Engineer: The target is a PaaI family thioesterase from Bacteroidota.

Target sequence: MIINKQESIMTNHVLEFLKTLVGKDLKSSPSPIGVWLNGTLVSIEKGKACIRYIVRKEMTNPLGTLQGGIFTTMMDDALGVAVYSLGEDKLYVTINFYVDFLESVHENDAITIEASVLRKGKSLLNVEIKAINDLNKIVAHGKSNLAVRTVDGLVLPKYEGMEKKYPGLTFQNKD

Starting binder: GREEAERRAREALERVEAALDNPDATRDEVFFLLFDLARRLDRLAAANGGRPTPEDEAAGEAIERFRRRFLE

Co-folded model of the target and the binder:
């Protein structure tokens, strides 16, 4: 069901597919780390994604608080989905990532991460990320810049022999 | 060109449909194939002046089958 919204929406099939996943307890991204994080897509629009995560015990330090590295990984996961929603045949490579951890987050807490593309230039993409708890309090804030690469073809992650099970999938610059 | 983009989109659609017909296909496998299809449809639309193609309707049906099987 790519719905009859095509009258008002140009060819962004990736965004339309992502919209069908809103509200589902599913992987929020096709990447293996995204699968492990197991976020839920709360909302999506071109260049903006909101993903909700539940902090699991294995994501915490010995004091029971979310490890900063895992927190940053969640933010990067949401950033990736926001960038995918641009629907462009380009590869974006992270140059930097800055995070201010503003409040402790504990096992079983939920956080919603909002990633927004602030500016899309020819060579550089600027993204802002906010993490918000269920009390609507900002618990972390981040910024990232990504270098823009033009690629010919689709760059796909590999899952357990997908390339053997589905021969003929095309990867950019076939090995 | 347009002809190659069309062939690749049709091939991607066929893979999705085959996976949806296979009761052993997992959600992640079908998701991956649908994501591949979506990107190829964007390439085809670009080669077709931004206009929809017949593959768009079939893709919509495939997405609905995915949702019914795995998400609802």
């Amino acid at each position: 069901m790519i719905i009859n919204k095509q009258e008002s929406i140009m060819t962004n099939h990736v965004l339309e597919f992502l919209k069908t996943l809103v509200g589902k307890d599913l992987k929020s991204s096709p990447s293996p780390i995204g699968v492990w994080l197991n976020g839920t897509l709360v909302s999506i629009e071109k260049g903006k994604a909101c993903i909700r995560y539940i902090v699991r015990k294995e994501m915490t330090n010995p004091l029971g608080t979310l490890q900063g590295g895992i927190f940053t990984t969640m933010m990067d996961d949401a950033l990736g989905v926001a960038v995918y929603s641009l629907g462009e045949d380009k590869l974006y490579v992270t140059i930097n990532f800055y995070v201010d951890f503003l409040e402790s987050v504990h096992e079983n807490d939920a956080i919603t991460i909002e990633a927004s593309v602030l500016r899309k230039g020819k060579s550089l993409l600027n993204v802002e990320i906010k993490a918000i708890n269920d009390l609507n309090k900002i618990v972390a804030h981040g910024k990232s810049n990504l270098a823009v690469r033009t690629v010919d073809g689709l760059v796909l992650p590999k899952y357990e022999g997908m390339e053997k099970k589905y021969p003929g999938l095309t990867f950019q610059n076939k090995d | 060109g347009r002809e190659e983009a069309e062939r690749r989109a049709r091939e991607a659609l066929e893979r999705v449909e085959a996976a949806l017909d296979n009761p052993d296909a997992t959600r992640d496998e079908v998701f991956f194939l649908l994501f591949d299809l979506a990107r190829r449809l964007d390439r085809l639309a670009a080669a077709n002046g931004g206009r929809p193609t017949p593959e768009d309707e079939a893709a919509g049906e495939a997405i609905e089958r995915f949702r019914r099987r795995f998400l609802e």

Analyst: All structures and outcomes here are computed predictions, not measurements.

Engineer: For target binding, is the binder replacement p.Arg67Asn an upgrade or a downgrade?

Analyst: A predicted downgrade. Arg67, on helix 3, touches target Thr20 and hydrogen-bonds to its backbone. Asparagine removes a positive charge near target Lys24, yet yields no reliable pose, so arginine's reach may outweigh that repulsion.

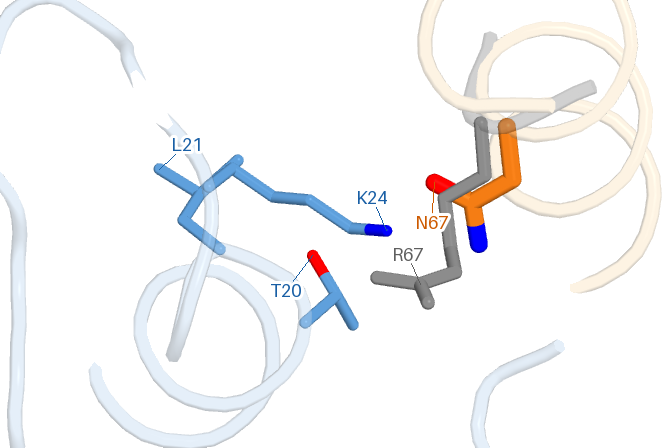
p.Arg67Asn overlaid on the earlier pose near target Thr20 and Lys24, with the old side chain gray, the new orange and target residues blue. These views use one predicted model apiece and draw its polar contacts as dashes; the text follows the consensus of the predictions, so the two can differ.

Engineer: Does p.Leu71Tyr undermine what the incumbent, our best design so far, does well?

Analyst: Yes, in the prediction. Leu71, ending helix 3, rests against target Lys24 and hydrogen-bonds to it through its own backbone. Tyrosine may be too bulky there, but the variant's placement is uncertain.

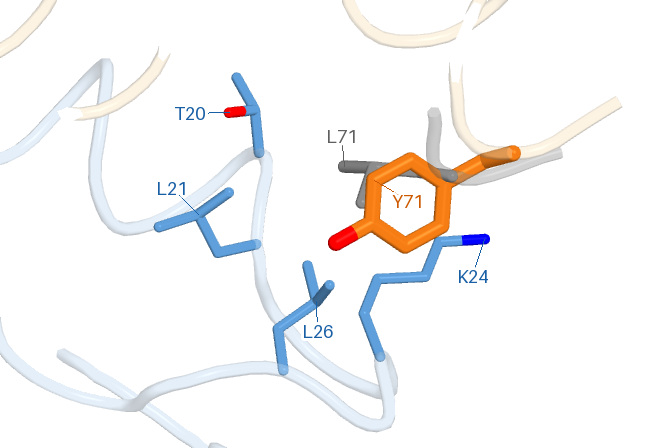
p.Leu71Tyr overlaid on the earlier pose near target Leu21 and Lys24.

Engineer: Does p.Ala19Tyr disrupt association with the target?

Analyst: Yes, modelled association suffers. Ala19, on helix 1, only grazes target Tyr166. No dependable pose emerges with tyrosine, and that faint contact doesn't explain why.

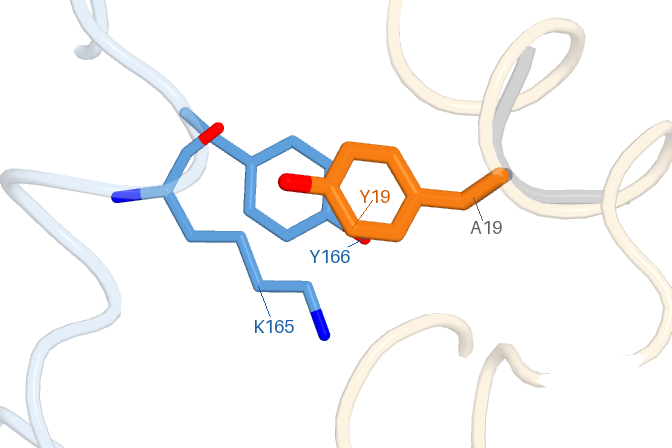
p.Ala19Tyr overlaid on the earlier pose near target Lys165 and Tyr166.

Engineer: Are p.Phe31Gly, p.Ala45Gln and p.Arg67Lys together an upgrade or a downgrade?

Analyst: A computed downgrade, with no settled pose. On helix 2, Phe31 covers target Phe17, Leu21, Ser29 and Pro30, while Ala45 touches target Thr11. Glycine gives up that ring and favors helices poorly, but Gln45 or Lys67 could also contribute.

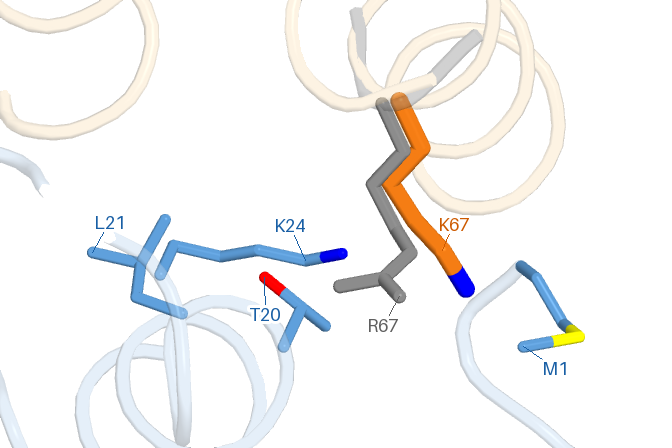
p.Arg67Lys overlaid on the earlier pose near target Thr20 and Lys24.

Engineer: Do p.Phe32Met, p.Asp42Gly and p.Gly60Phe undermine the incumbent?

Analyst: They are predicted to. On helix 2, Phe32 sits against target Leu156, Pro157, Met162 and Leu169, and Asp42 hydrogen-bonds to target His13 and Val14. Gly60, on helix 3, brushes the target's N-terminus. The new arrangement is unclear; losing Asp42's bonds is one possible cause.

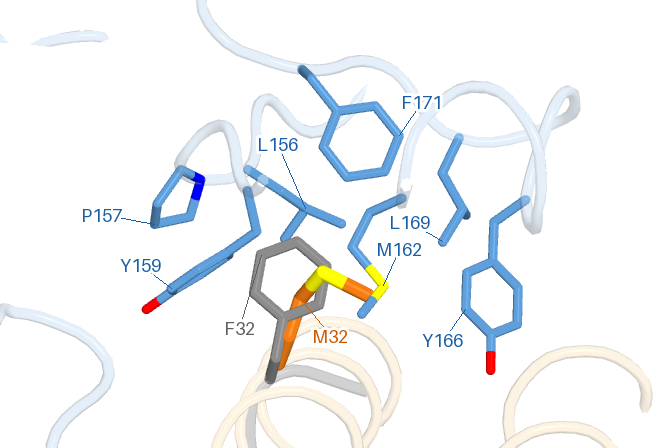
p.Phe32Met with target Leu156, Pro157, Met162 and Leu169.

Engineer: Do p.Asn22Ser, p.Phe32Met and p.Ala45Gln disrupt association?

Analyst: No, predicted association is promoted, and this becomes the incumbent. Flexible Met32 keeps target Leu156, Met162 and Leu169, trading Pro157 for Tyr159 and Tyr166. Gln45 reaches further than alanine, adding target Met10, His13 and a hydrogen bond to Thr11's backbone. Binder loop position 22 has no steady contact either way. The gain comes despite two lost salt bridges, and no single replacement can claim it. Met32 and Gln45 each appeared in a losing round, so a combination's result can mislead about its parts.

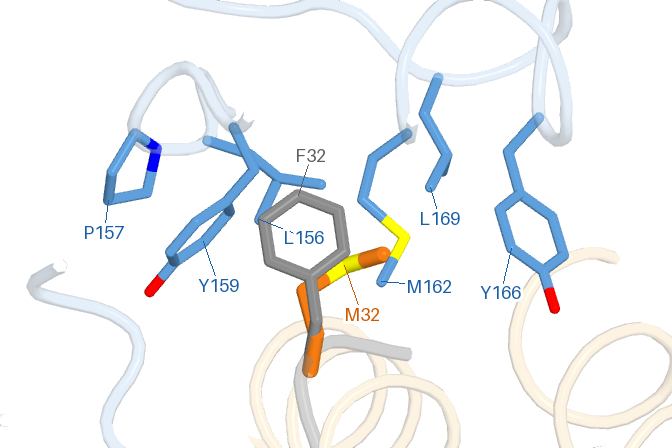
p.Phe32Met with target Leu156, Tyr159, Met162 and Tyr166.

Engineer: Upgrade or downgrade for p.Leu41His, p.Asp42Ser and p.Phe66Gly?

Analyst: A predicted downgrade, without a trustworthy pose. Binder Leu41 and Asp42 both meet target His13, and serine may be too short to preserve Asp42's hydrogen bonds. Phe66 scarcely reaches target Phe17 and Leu21, though glycine could destabilize its helix.

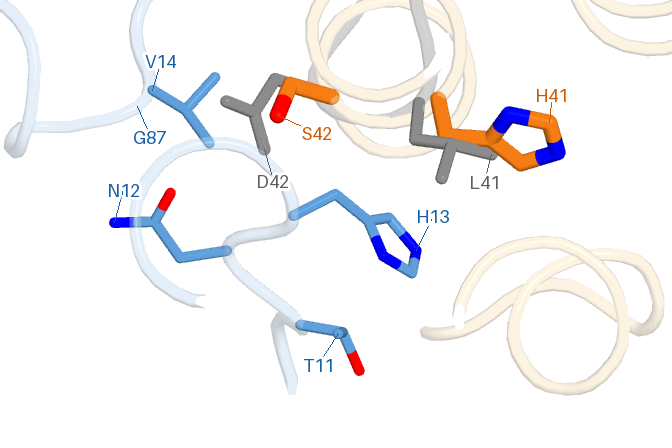
p.Asp42Ser and p.Leu41His with target Asn12, His13 and Val14.

Engineer: Do p.Arg15Trp, p.Phe31Asn and p.Asp56Gln undermine the incumbent?

Analyst: Yes, severely, by prediction. Arg15, on helix 1, lies against target Tyr166 and Leu169; Asp56, on helix 3, hydrogen-bonds to target His13. Small, polar Asn31 seems ill-suited to the greasy surface of target Phe17 and Leu21, but the pose is unresolved and the causes inseparable.

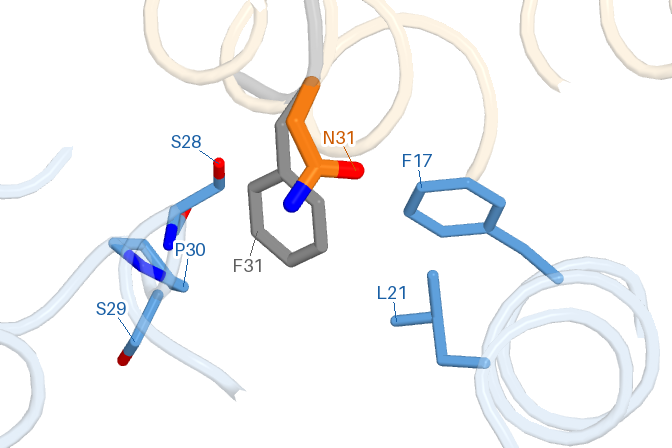
p.Phe31Asn overlaid on the earlier pose near target Phe17, Leu21 and Pro30.

Engineer: Do p.Glu17Gln, p.Glu29Asp and p.Phe31Ala disrupt association?

Analyst: Yes, computed association falls sharply, leaving no credible pose. Binder Glu17 has no lasting contact. Binder Glu29 forms a salt bridge with target Lys165 and a hydrogen bond with Tyr166, which shorter aspartate might miss. Alanine also strips away Phe31's ring.

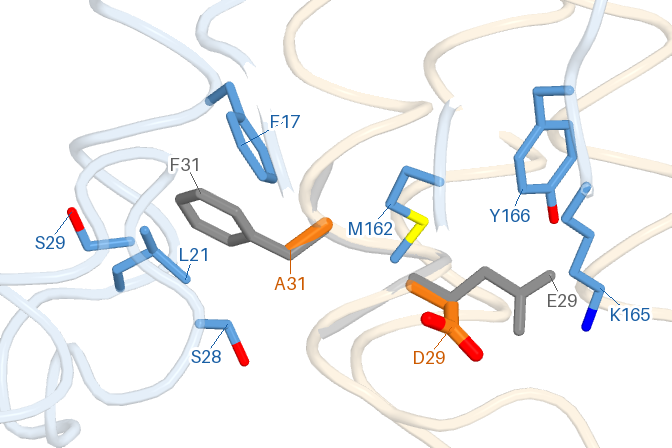
p.Phe31Ala and p.Glu29Asp overlaid on the earlier pose near target Phe17, Leu21, Lys165 and Tyr166.

Engineer: Are p.Phe35Val, p.Gly50Met and p.Arg67His an upgrade or a downgrade?

Analyst: A large predicted downgrade, with placement uncertain. Phe35, midway along helix 2, contacts target Pro30 and Tyr84, a space valine probably underfills. Histidine lacks Arg67's reach toward target Thr20, and Gly50, in a binder loop, merely skims target Met10.

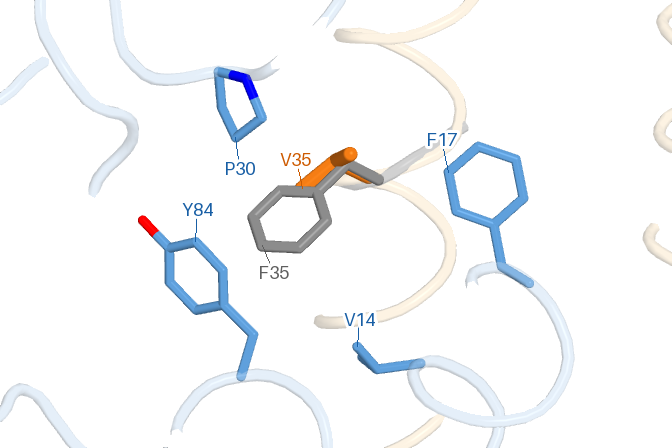
p.Phe35Val overlaid on the earlier pose near target Pro30 and Tyr84.

Engineer: Do p.Arg27Tyr, p.Arg39His and p.Arg43Tyr undermine the incumbent?

Analyst: Yes, heavily, in the model, and no firm pose results. On helix 2, Arg27 pairs with target Asp25, Arg43 pairs with target Asp89, and Arg39 hydrogen-bonds to the backbone of target Val155. Rings presumably substitute poorly for these long, charged side chains.

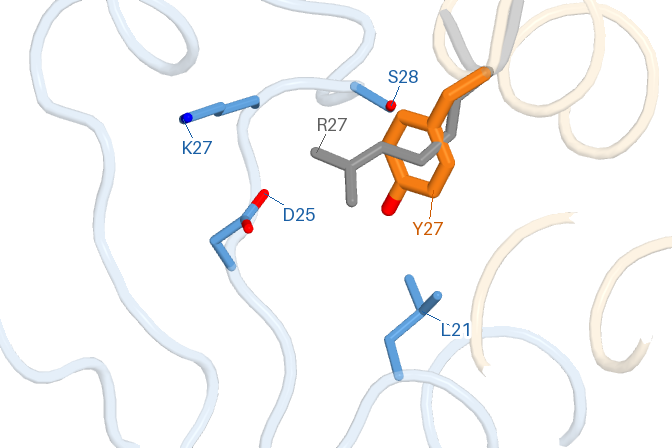
p.Arg27Tyr overlaid on the earlier pose near target Asp25 and Ser28.

Engineer: Does p.Asp42Asn disrupt association?

Analyst: No, predicted association is greatly promoted, making this the incumbent. Asn42 keeps aspartate's hydrogen bonds to target His13, touches Asn12, and swaps a backbone bond with Val14 for one with Gly87. Its similarly sized amide can donate hydrogen bonds as well as accept them, which likely suits this backbone-lined site. Elsewhere, binder Asp28 gains a hydrogen bond to target Tyr159, while binder Arg27 loses its salt bridge.

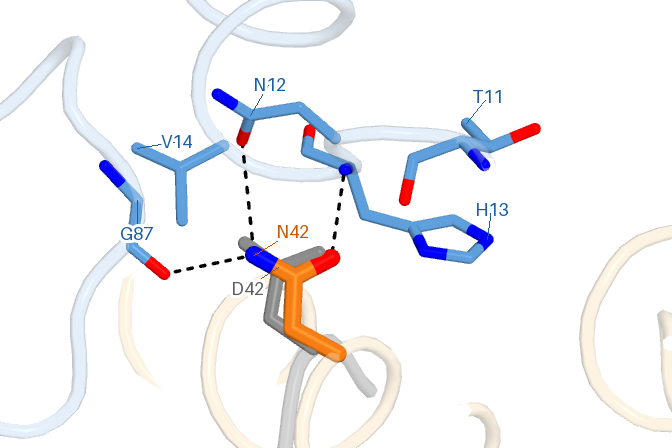
p.Asp42Asn with target Asn12, His13, Val14 and Gly87.

Engineer: Upgrade or downgrade for p.Asp28Phe, p.Glu29Trp and p.Asp36Ala?

Analyst: A steep computed downgrade, and the binder shifts. Phe28 trades the bond to target Tyr159 for contact with Pro30 and Tyr166. Trp29 touches target Tyr166 and bonds to Pro167's backbone, but forfeits the Lys165 salt bridge. Ala36 loses target Leu156. The new aromatic contacts apparently cannot replace what these helix 2 acids provide.

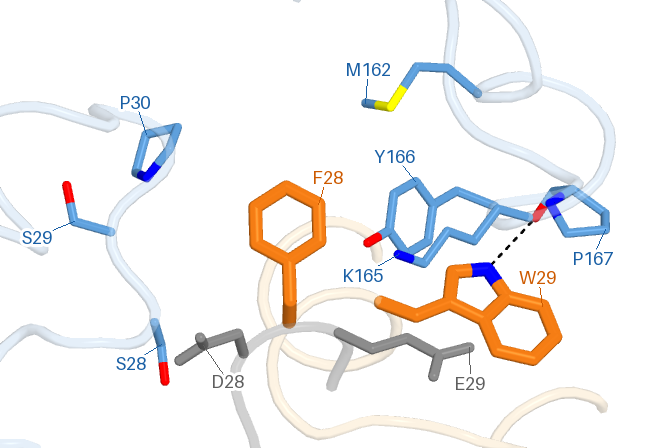
p.Glu29Trp and p.Asp28Phe with target Pro30, Lys165, Tyr166 and Pro167.

Engineer: Do p.Glu17Gln, p.Phe31Gly and p.Arg39Gln undermine the incumbent?

Analyst: Yes, the predicted loss is large and the pose indeterminate. Binder Glu17 still has no steady partner. Glycine again removes Phe31's ring, and glutamine may not reproduce Arg39's contacts with target Val14, Leu154 and Val155.

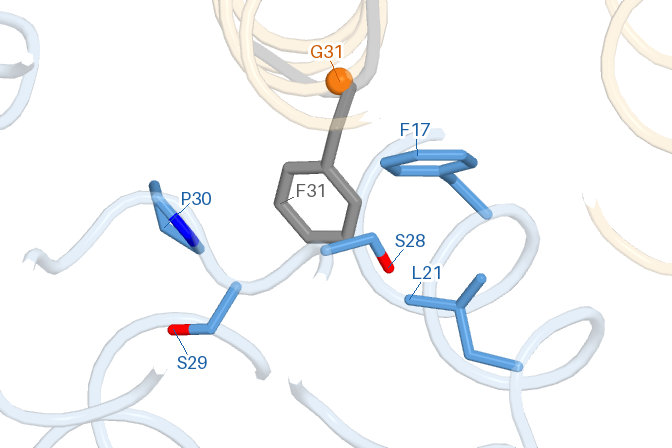
p.Phe31Gly overlaid on the earlier pose near target Phe17, Leu21 and Pro30.

Engineer: Do p.Leu41Lys, p.Ile63His and p.Leu71Phe disrupt association?

Analyst: Yes, modelled association weakens markedly, with no convincing pose. Binder Leu41 meets target His13, and Ile63, on helix 3, meets target Phe17 and Thr20. More polar side chains may pack poorly there. Phe71, like tyrosine earlier, might crowd target Lys24.

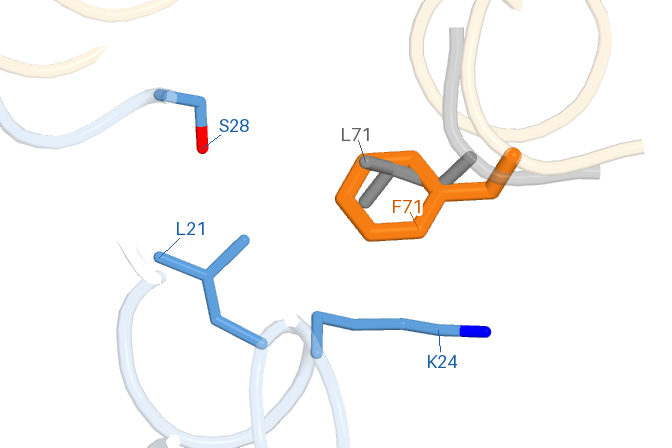
p.Leu71Phe overlaid on the earlier pose near target Leu21 and Lys24.

Engineer: Which design is best overall?

Analyst: The one carrying p.Asn22Ser, p.Phe32Met, p.Asp42Asn and p.Ala45Gln. Its predicted binding is far better than the start's, with a confidently modelled interface.

Final binder: GREEAERRAREALERVEAALDSPDATRDEVFMLLFDLARRLNRLQAANGGRPTPEDEAAGEAIERFRRRFLE

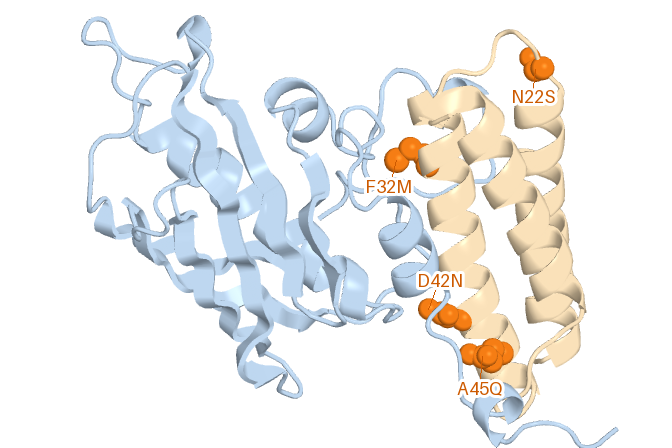
The final complex, target pale blue and binder pale orange, with side chains that differ from the start as orange spheres.

Engineer: What does this target want from a binder?

Analyst: The predictions favor an interface carried by helix 2, with hydrophobic side chains at its center: Phe31 against target Phe17 and Leu21, and Met32 and Phe35 against target Leu156 and Pro157. The clearest single gain is a neutral amide, Asn42, bonding to target His13 and Gly87, with Gln45 nearby reaching target Thr11.

Around these, they favor binder acids at 28 and 29 facing target Tyr159 and Lys165, and arginines at 39 and 43 facing target Val155 and Asp89. Helix 3 contributes Asp56 at target His13, Ile63 and Arg67 at target Thr20, and Leu71 at target Lys24.

They disfavor asparagine at binder position 67 and tyrosine at 19 or 71, each tried alone. Shrinking Phe31 or Phe35, putting glycine or serine at 42, and exchanging charged contacts for rings also look unfavorable, though that evidence comes only from combined replacements.